Q: What surface does this 71-residue minibinder cover on its target, a formamidopyrimidine-DNA glycosylase from unclassified Parcubacteria?

The target sequence: MPELPEVETIVNDLKKEIIGRCFVNLWTDTENMIKRDSVNDFTKKITNKKILDIKRRGKNILIYLDKGVILLIHQKISGHLLLSKWEFIDNQWVAKSGPLSEDKMNGYLHIVIDLDDGRQLALSDQRKFAKMEILKDDKIDIGPEPLEIDYNSFRELFRNKRGKIKQL

The starting binder: DPFDGLTPEERRELMAEIDRMVEGLQEIQSFLNGLRDAGNDNPEVERMIEITLDAIEALEDALIDDFGALQ

Predicted starting complex, target first:
């Protein structure tokens, strides 16, 4: 489970490595780890923008892009944000080189974002709890105001969804 | 530890239930994101989508925190 010092280390390492780079493409097999936006809209918002700064706010990793775009990444309990080179071979991400070449985290890459220098920023998570989200500003609060969600409200949200809706 | 009274099997069962609930919330989030991407121009529908996404994300975060405490 990533703690605050581990998140601070990740942020400092990324600042040394990717400031000034651009994101150029996105791959995912798990669209619901991307919050607030469809995958297509999210991809359009983050690509072809320069990485200006990277900051930590709590356990959130904030990547500041051109045009006022702020990318939030949260690793949650089992997520890992990784910078390396991978190749997609036979429906698997294979590390090309570096300390991650035989790491089990390579089996759980769910979002992979290409950089303009051939490296990738990847979000690995066995549980798929980790998230990416685009923010309107950098006020990272405790999230939305507390809301009371009753069971009937959940049922109405699920009624038009294809497939089974599991009861709470 | 808010779950001290649970056996290991009870902890596993609750974690599995939380997994299912988080999966369901994530599916609704994806549906709502797709609905917005389809070009809805009704501001009241957009406002309701935002309020719903706010609530779902808060509940998802709380469930994930409970999952972590159960491990």
């Amino acid at each position: 489970m990533p703690e605050l010092p581990e998140v601070e280390t990740i942020v400092n390492d990324l600042k040394k490595e990717i400031i000034g780079r651009c994101f150029v493409n996105l791959w995912t097999d798990t669209e619901n780890m991307i919050k607030r936006d469809s995958v297509n809209d999210f991809t359009k918002k983050i690509t072809n923008k320069k990485i200006l700064d990277i900051k930590r706010r709590g356990k959130n990793i904030l990547i500041y892009l051109d045009k006022g775009v702020i990318l939030l990444i949260h690793q949650k309990i089992s997520g890992h944000l990784l910078l390396s080179k991978w190749e997609f071979i036979d429906n698997q991400w294979v590390a090309k080189s570096g300390p991650l070449s035989e790491d089990k985290m390579n089996g759980y890459l769910h979002i992979v974002i290409d950089l303009d220098d051939g490296r990738q920023l990847a979000l690995s998570d066995q549980r798929k709890f980790a998230k990416m989200e685009i923010l309107k500003d950098d006020k990272i609060d405790i999230g939305p105001e507390p809301l009371e969600i009753d069971y009937n409200s959940f049922r109405e949200l699920f009624r038009n969804k294809r497939g089974k809706i599991k009861q709470l | 530890d808010p779950f001290d009274g649970l056996t290991p099997e009870e902890r596993r069962e609750l974690m599995a239930e939380i997994d299912r609930m988080v999966e369901g919330l994530q599916e609704i989030q994806s549906f709502l994101n797709g609905l917005r991407d389809a070009g809805n121009d009704n501001p009241e529908v957009e406002r309701m989508i935002e309020i719903t996404l706010d609530a779902i994300e808060a509940l998802e975060d709380a469930l994930i925190d409970d999952f972590g405490a159960l491990q």

A: Its two helices lie across loops rich in lysine and arginine, with some hydrophobic side chains among them. All structures and binding outcomes here are computed predictions, not measurements. Each candidate carries one binder mutation and is compared with the parent, the best design so far.

Q: Would Leu25 to Trp be worth keeping?

A: No, predicted binding declines sharply. Leu25, in the first helix, has no steady contact in the parent but lies near target Phe154 and Phe158. The candidate has no reliable pose, perhaps because the indole is too large for that space.

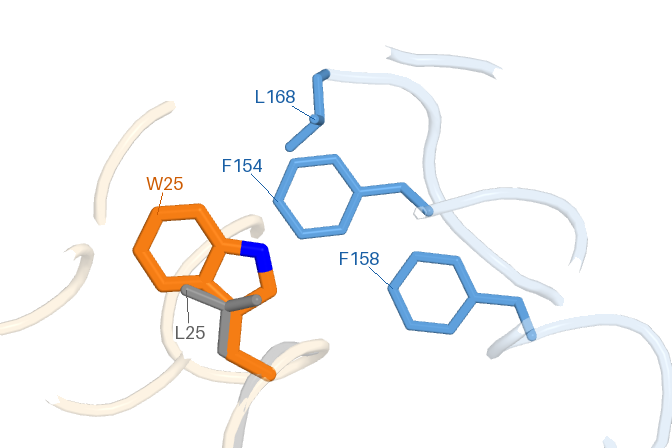
Leu25 to Trp near target Phe154, Phe158 and Leu168, with the old side chain gray, the new one orange and target residues blue. Each close-up shows one of several predicted models, with close polar atoms joined by dashes; a bond that most other predictions lack is treated as absent in the text.

Q: Is Phe67 to Gly an improvement or a regression?

A: A large predicted regression. Phe67, in the second helix, rests against target Ile77, Arg127 and Phe129. Glycine removes the whole side chain and favors helices poorly, which probably explains why no convincing complex forms.

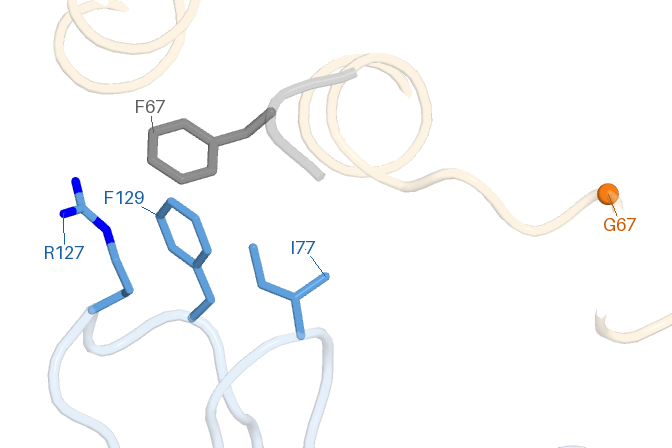
Phe67 to Gly, with target Ile77, Arg127 and Phe129.

Q: Does Leu53 to Tyr make a better or a worse binder?

A: A much worse one, as modelled. Leu53, in the second helix, lies against target Arg36. With tyrosine the pose becomes uncertain, so the longer, rigid ring may not fit there.

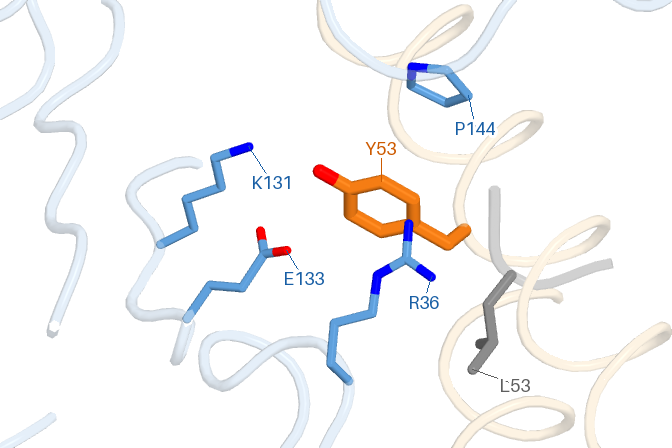
Leu53 to Tyr, with target Arg36, Lys131 and Glu133.

Q: Is binding lost with Gly24 to Phe?

A: No, it is predicted to be preserved. Neither residue at this first-helix position steadily touches the target. Binder Leu63 picks up packing against target Phe154, with no clear benefit, and the parent stays.

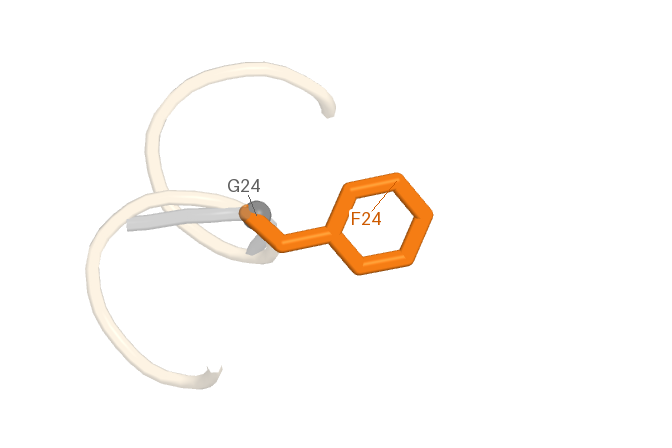
Gly24 to Phe, with no target residue close enough to draw.

Q: If Leu14 to Arg were adopted, would it help?

A: Yes, predicted binding improves, and this candidate becomes the parent. Neither side chain, early in the first helix, makes a steady target contact. The pose shifts, and binder Asp61 loses its salt bridge to target Lys131. These contacts do not explain the gain.

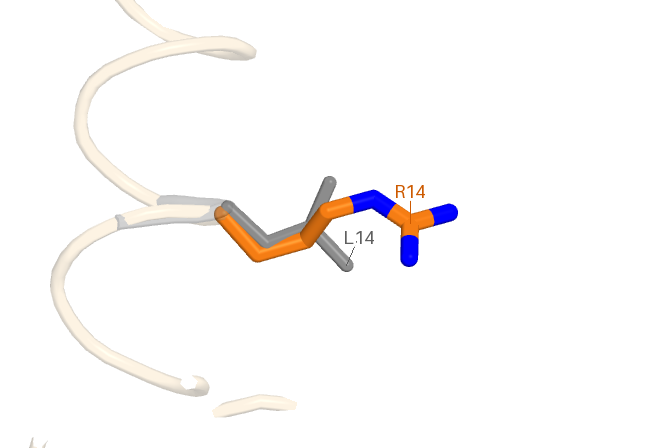
Leu14 to Arg, with no target residue in drawing range.

Q: Is Gln26 to Ile a step forward or back?

A: A step back in the predictions. Gln26, in the first helix, packs against target Asn32 and hydrogen-bonds to the backbone of target Lys128. Isoleucine keeps the packing but cannot make that bond, a likely cost.

The binder also shifts, and its Asn33 leaves target Arg36 and Asp37. It gains packing from Ile28 to target Phe158 and from Glu57 to target Lys35, and its Asp61 bridge returns, but these evidently do not compensate.

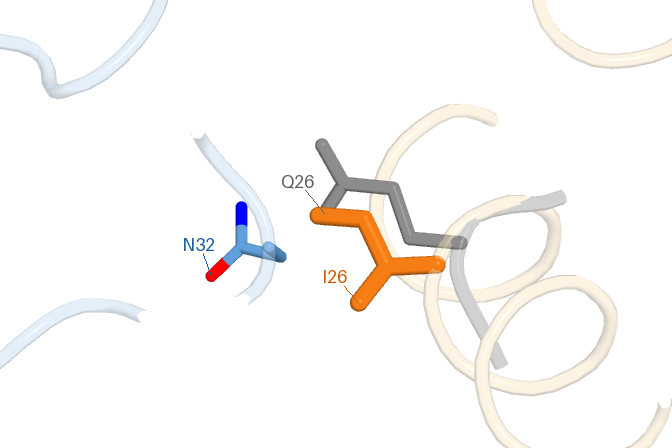
Gln26 to Ile, beside target Asn32.

Q: Does Phe67 to Leu leave the binder better or worse?

A: Worse, by prediction. Leucine still reaches target Phe129 but loses target Ile77 and Arg127. As the pose moves, binder Asp61 regains its bridge, while binder Gln26 and Asn33 lose their backbone hydrogen bonds. A smaller hydrophobic group seems to replace the ring only in part.

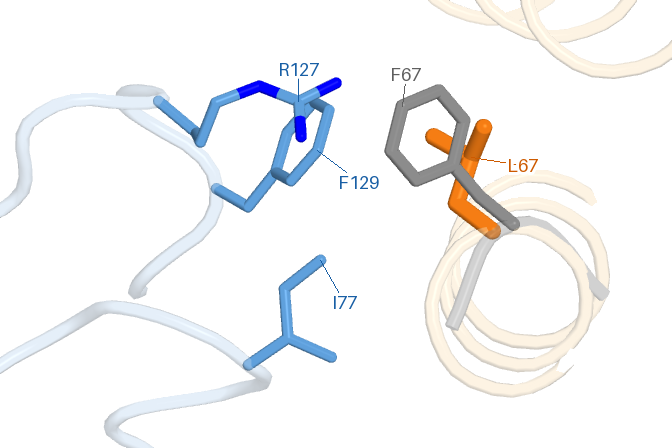
Phe67 to Leu, with target Ile77, Arg127 and Phe129.

Q: Does Glu27 to Tyr cost any binding?

A: No, computed binding holds about level, so the parent stays. Both side chains only graze target Asn32 from the first helix, so neither the charge nor the ring appears to matter much.

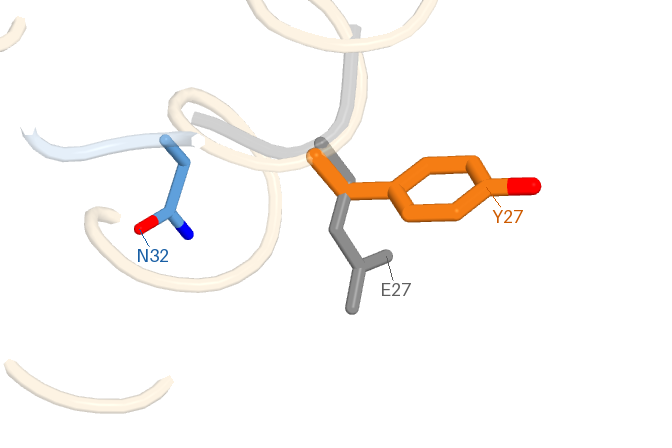
Glu27 to Tyr, beside target Asn32.

Q: Is Ile64 to Met worth adopting?

A: No, expected binding falls steeply. Ile64, in the second helix, nestles against target Lys76, Ile77 and Phe129. Methionine is also hydrophobic, yet gives no dependable pose. The site may need isoleucine's compact, branched shape.

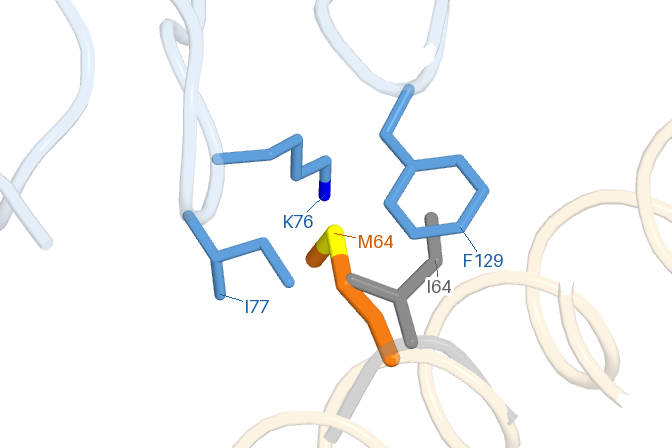
Ile64 to Met, with target Lys76, Ile77 and Phe129.

Q: And Ile64 to Ala, improvement or regression?

A: A severe predicted regression, again without a settled pose. Alanine is probably too short to reach the three target residues that isoleucine touches. Together with methionine, it suggests that both volume and shape count here.

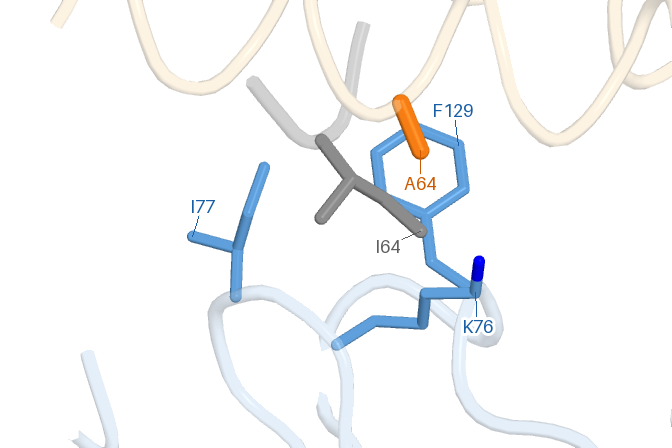
Ile64 to Ala, with target Lys76, Ile77 and Phe129.

Q: Does Met48 to Arg make the binder better or worse?

A: Neither; it stays comparable in the model and is not kept. The pose moves, but this second-helix position has no lasting target contact with either residue, so the new charge has no evident partner.

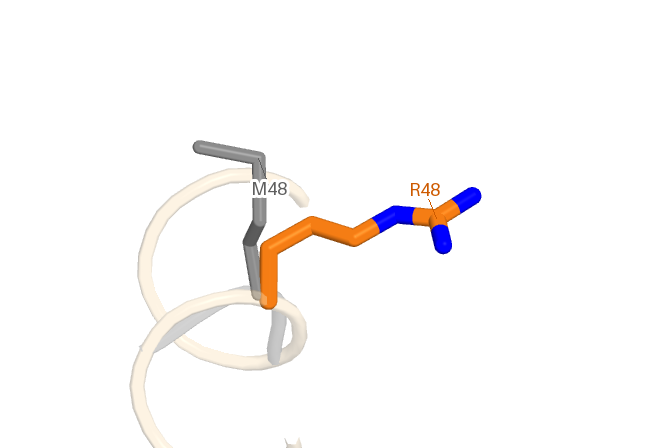
Met48 to Arg, with no target residue close enough to draw.

Q: Is binding lost with Asp19 to Glu?

A: No, it is predicted to rise, and this is the new parent, with Arg14 retained. Asp19, in the first helix, forms a salt bridge with target Arg127. Glutamate keeps it and also packs against target Phe129. The extra methylene plausibly adds contact without giving up the charge pair.

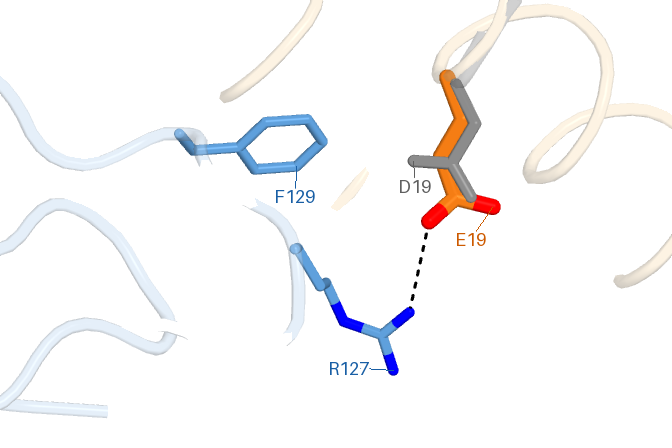
Asp19 to Glu, with target Arg127 and Phe129.

Q: Would Glu27 to Gln be worth keeping?

A: Not especially; predicted binding barely changes. The pose shifts, but glutamine brushes target Asn32 as lightly as glutamate does. As with tyrosine, removing this charge seems to make little difference.

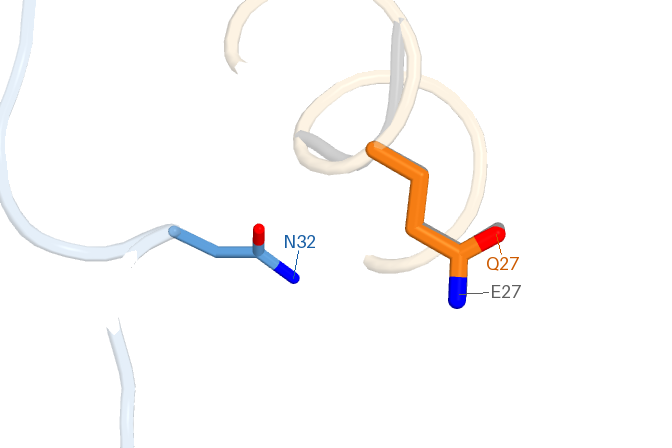
Glu27 to Gln, beside target Asn32.

Q: Does Asn33 to Gln improve on the parent or fall behind it?

A: It falls far behind in the predictions. Asn33, in the first helix, sits against target Arg36 and Asp37 and hydrogen-bonds to the latter's backbone. Glutamine offers the same amide on a longer arm, yet yields no trustworthy pose. There may be too little room beside this loop.

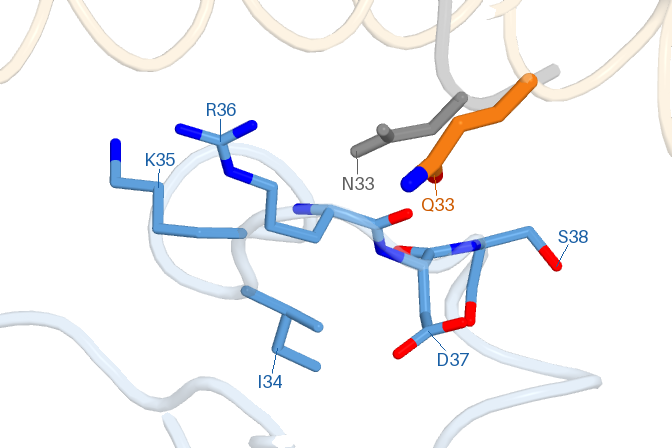
Asn33 to Gln, along the target loop from Ile34 to Ser38.

Q: Does Gln26 to Tyr give a better or a worse binder?

A: A far worse one, as computed. Like isoleucine, tyrosine keeps the packing on target Asn32 but loses the bond to the target Lys128 backbone. The binder shifts and its Leu25 meets target Phe158, but its Gln29 and Ser30 lose hydrogen bonds to target Asn32, and its Asn33 loses the one to target Asp37. The bulky ring seems to disrupt a whole polar network.

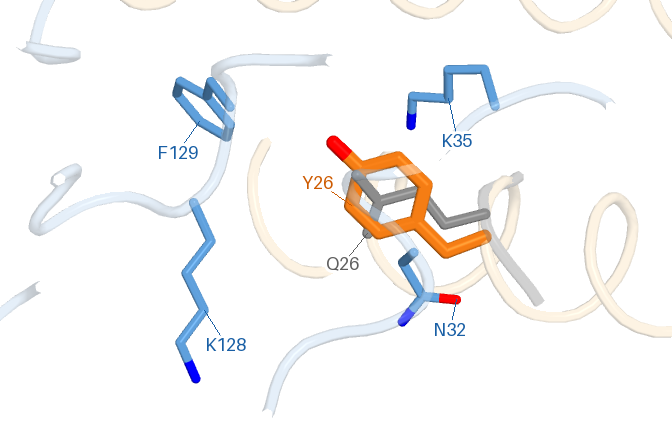
Gln26 to Tyr, with target Asn32, Lys35, Lys128 and Phe129.

Q: Does binding suffer with Ser30 to Asp?

A: No, predicted binding improves, and this becomes the parent, keeping Arg14 and Glu19. Ser30, in the first helix, hydrogen-bonds to target Asn32. Aspartate does too and adds packing, its carboxylate being a good acceptor for an amide.

Binder Gln29 also gains packing on target Asn32 and hydrogen bonds to target Lys35 and the Ile34 backbone, which together may account for the gain. Binder Asn33 loses its contacts with target Arg36 and Asp37, so those appear dispensable.

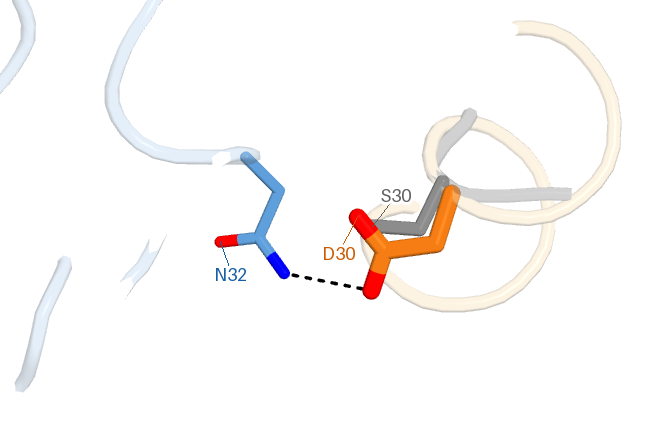
Ser30 to Asp, beside target Asn32.

Q: If Phe67 to Asp were adopted, would it help?

A: No, modelled binding drops heavily, and no pose is convincing. Aspartate could in principle pair with target Arg127, but it puts a short, charged group where the ring covers target Ile77 and Phe129. Like glycine and leucine, it points to a need for broad hydrophobic contact.

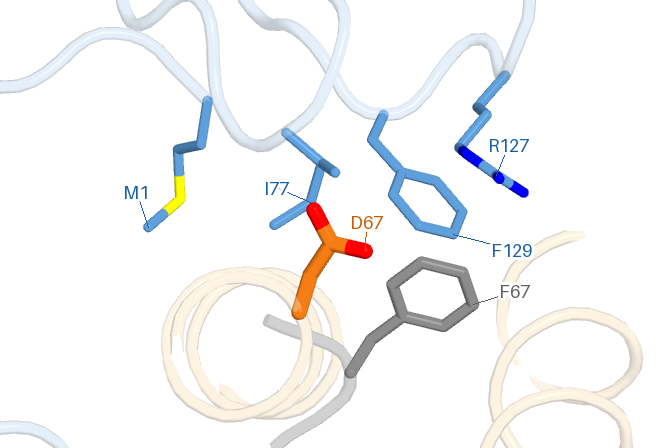
Phe67 to Asp, with target Ile77, Arg127 and Phe129.

Q: Is Leu63 to Trp an improvement or a regression?

A: A large regression in predicted binding. Leu63, in the second helix, leans on target Tyr151. With tryptophan the binder cannot be placed reliably, suggesting that the indole crowds this spot despite its aromatic neighbors.

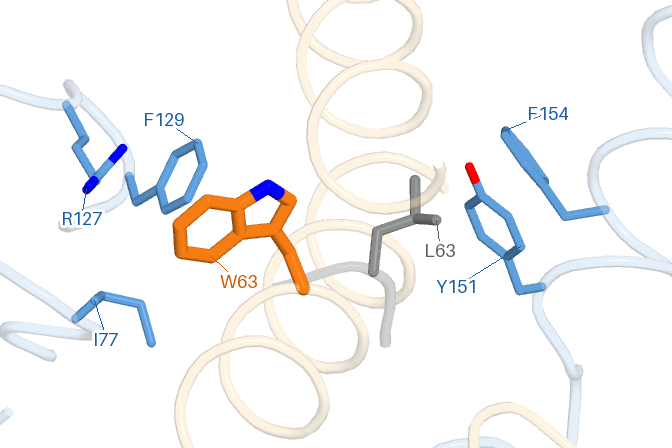
Leu63 to Trp, with target Phe129, Tyr151 and Phe154.

Q: Does Arg36 to Ile turn this into a better or a worse binder?

A: A much worse one, by prediction. The binder's Arg36, in the first helix, hydrogen-bonds to the backbone of the target's own Arg36. Isoleucine makes no steady contact, and the pose shifts. A long hydrogen-bond donor probably helps hold this end in place.

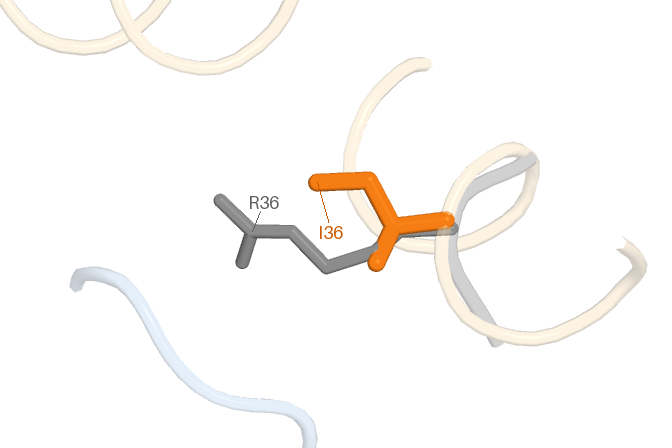
Binder Arg36 to Ile, with no target residue in drawing range.

Q: Which design is best overall?

A: The one combining Leu14 to Arg, Asp19 to Glu and Ser30 to Asp. It is predicted to bind far better than the start, with a confidently modelled interface.

Its sequence: DPFDGLTPEERRERMAEIERMVEGLQEIQDFLNGLRDAGNDNPEVERMIEITLDAIEALEDALIDDFGALQ

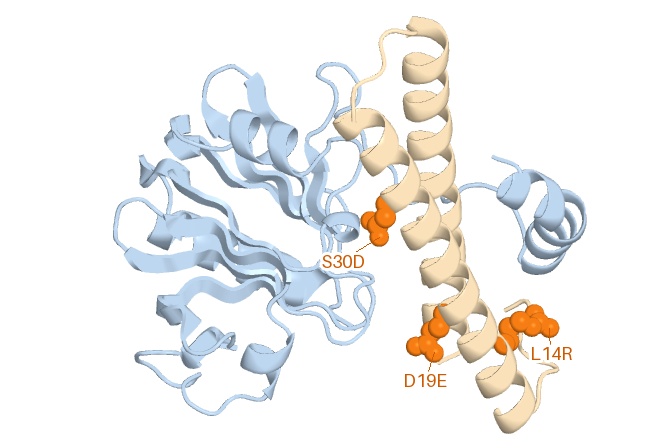
The final complex, with the target pale blue, the binder pale orange and the side chains that differ from the start as orange spheres.

Q: What does this target want from a binder?

A: The predictions favor closely fitted hydrophobic side chains: branched Ile64 and aromatic Phe67 on the binder, against target Ile77 and Phe129. Binder Leu25 and Leu63 meet the aromatic patch of target Phe154, Phe158 and Tyr151, where leucine fares much better than tryptophan.

Along the first helix, they favor polar groups with suitable reach. Binder Glu19 pairs with target Arg127, binder Gln26, Gln29 and Asp30 gather around target Asn32, and binder Gln26 and Arg36 bond to the target backbone. On the second helix, binder Asp54, Glu57, Glu60 and Asp61 pair with the target's basic residues, though no candidate tests them.

Arginine is favored at binder position 14 for unclear reasons, since it ends up near the like charge of target Arg155. Binder positions 24, 27 and 48 tolerate the changes tried, without gain. The predictions argue against larger side chains at binder positions 25, 33, 53 and 63, against trading Gln26 or Arg36 for hydrophobic residues, and against shrinking or reshaping Ile64 and Phe67.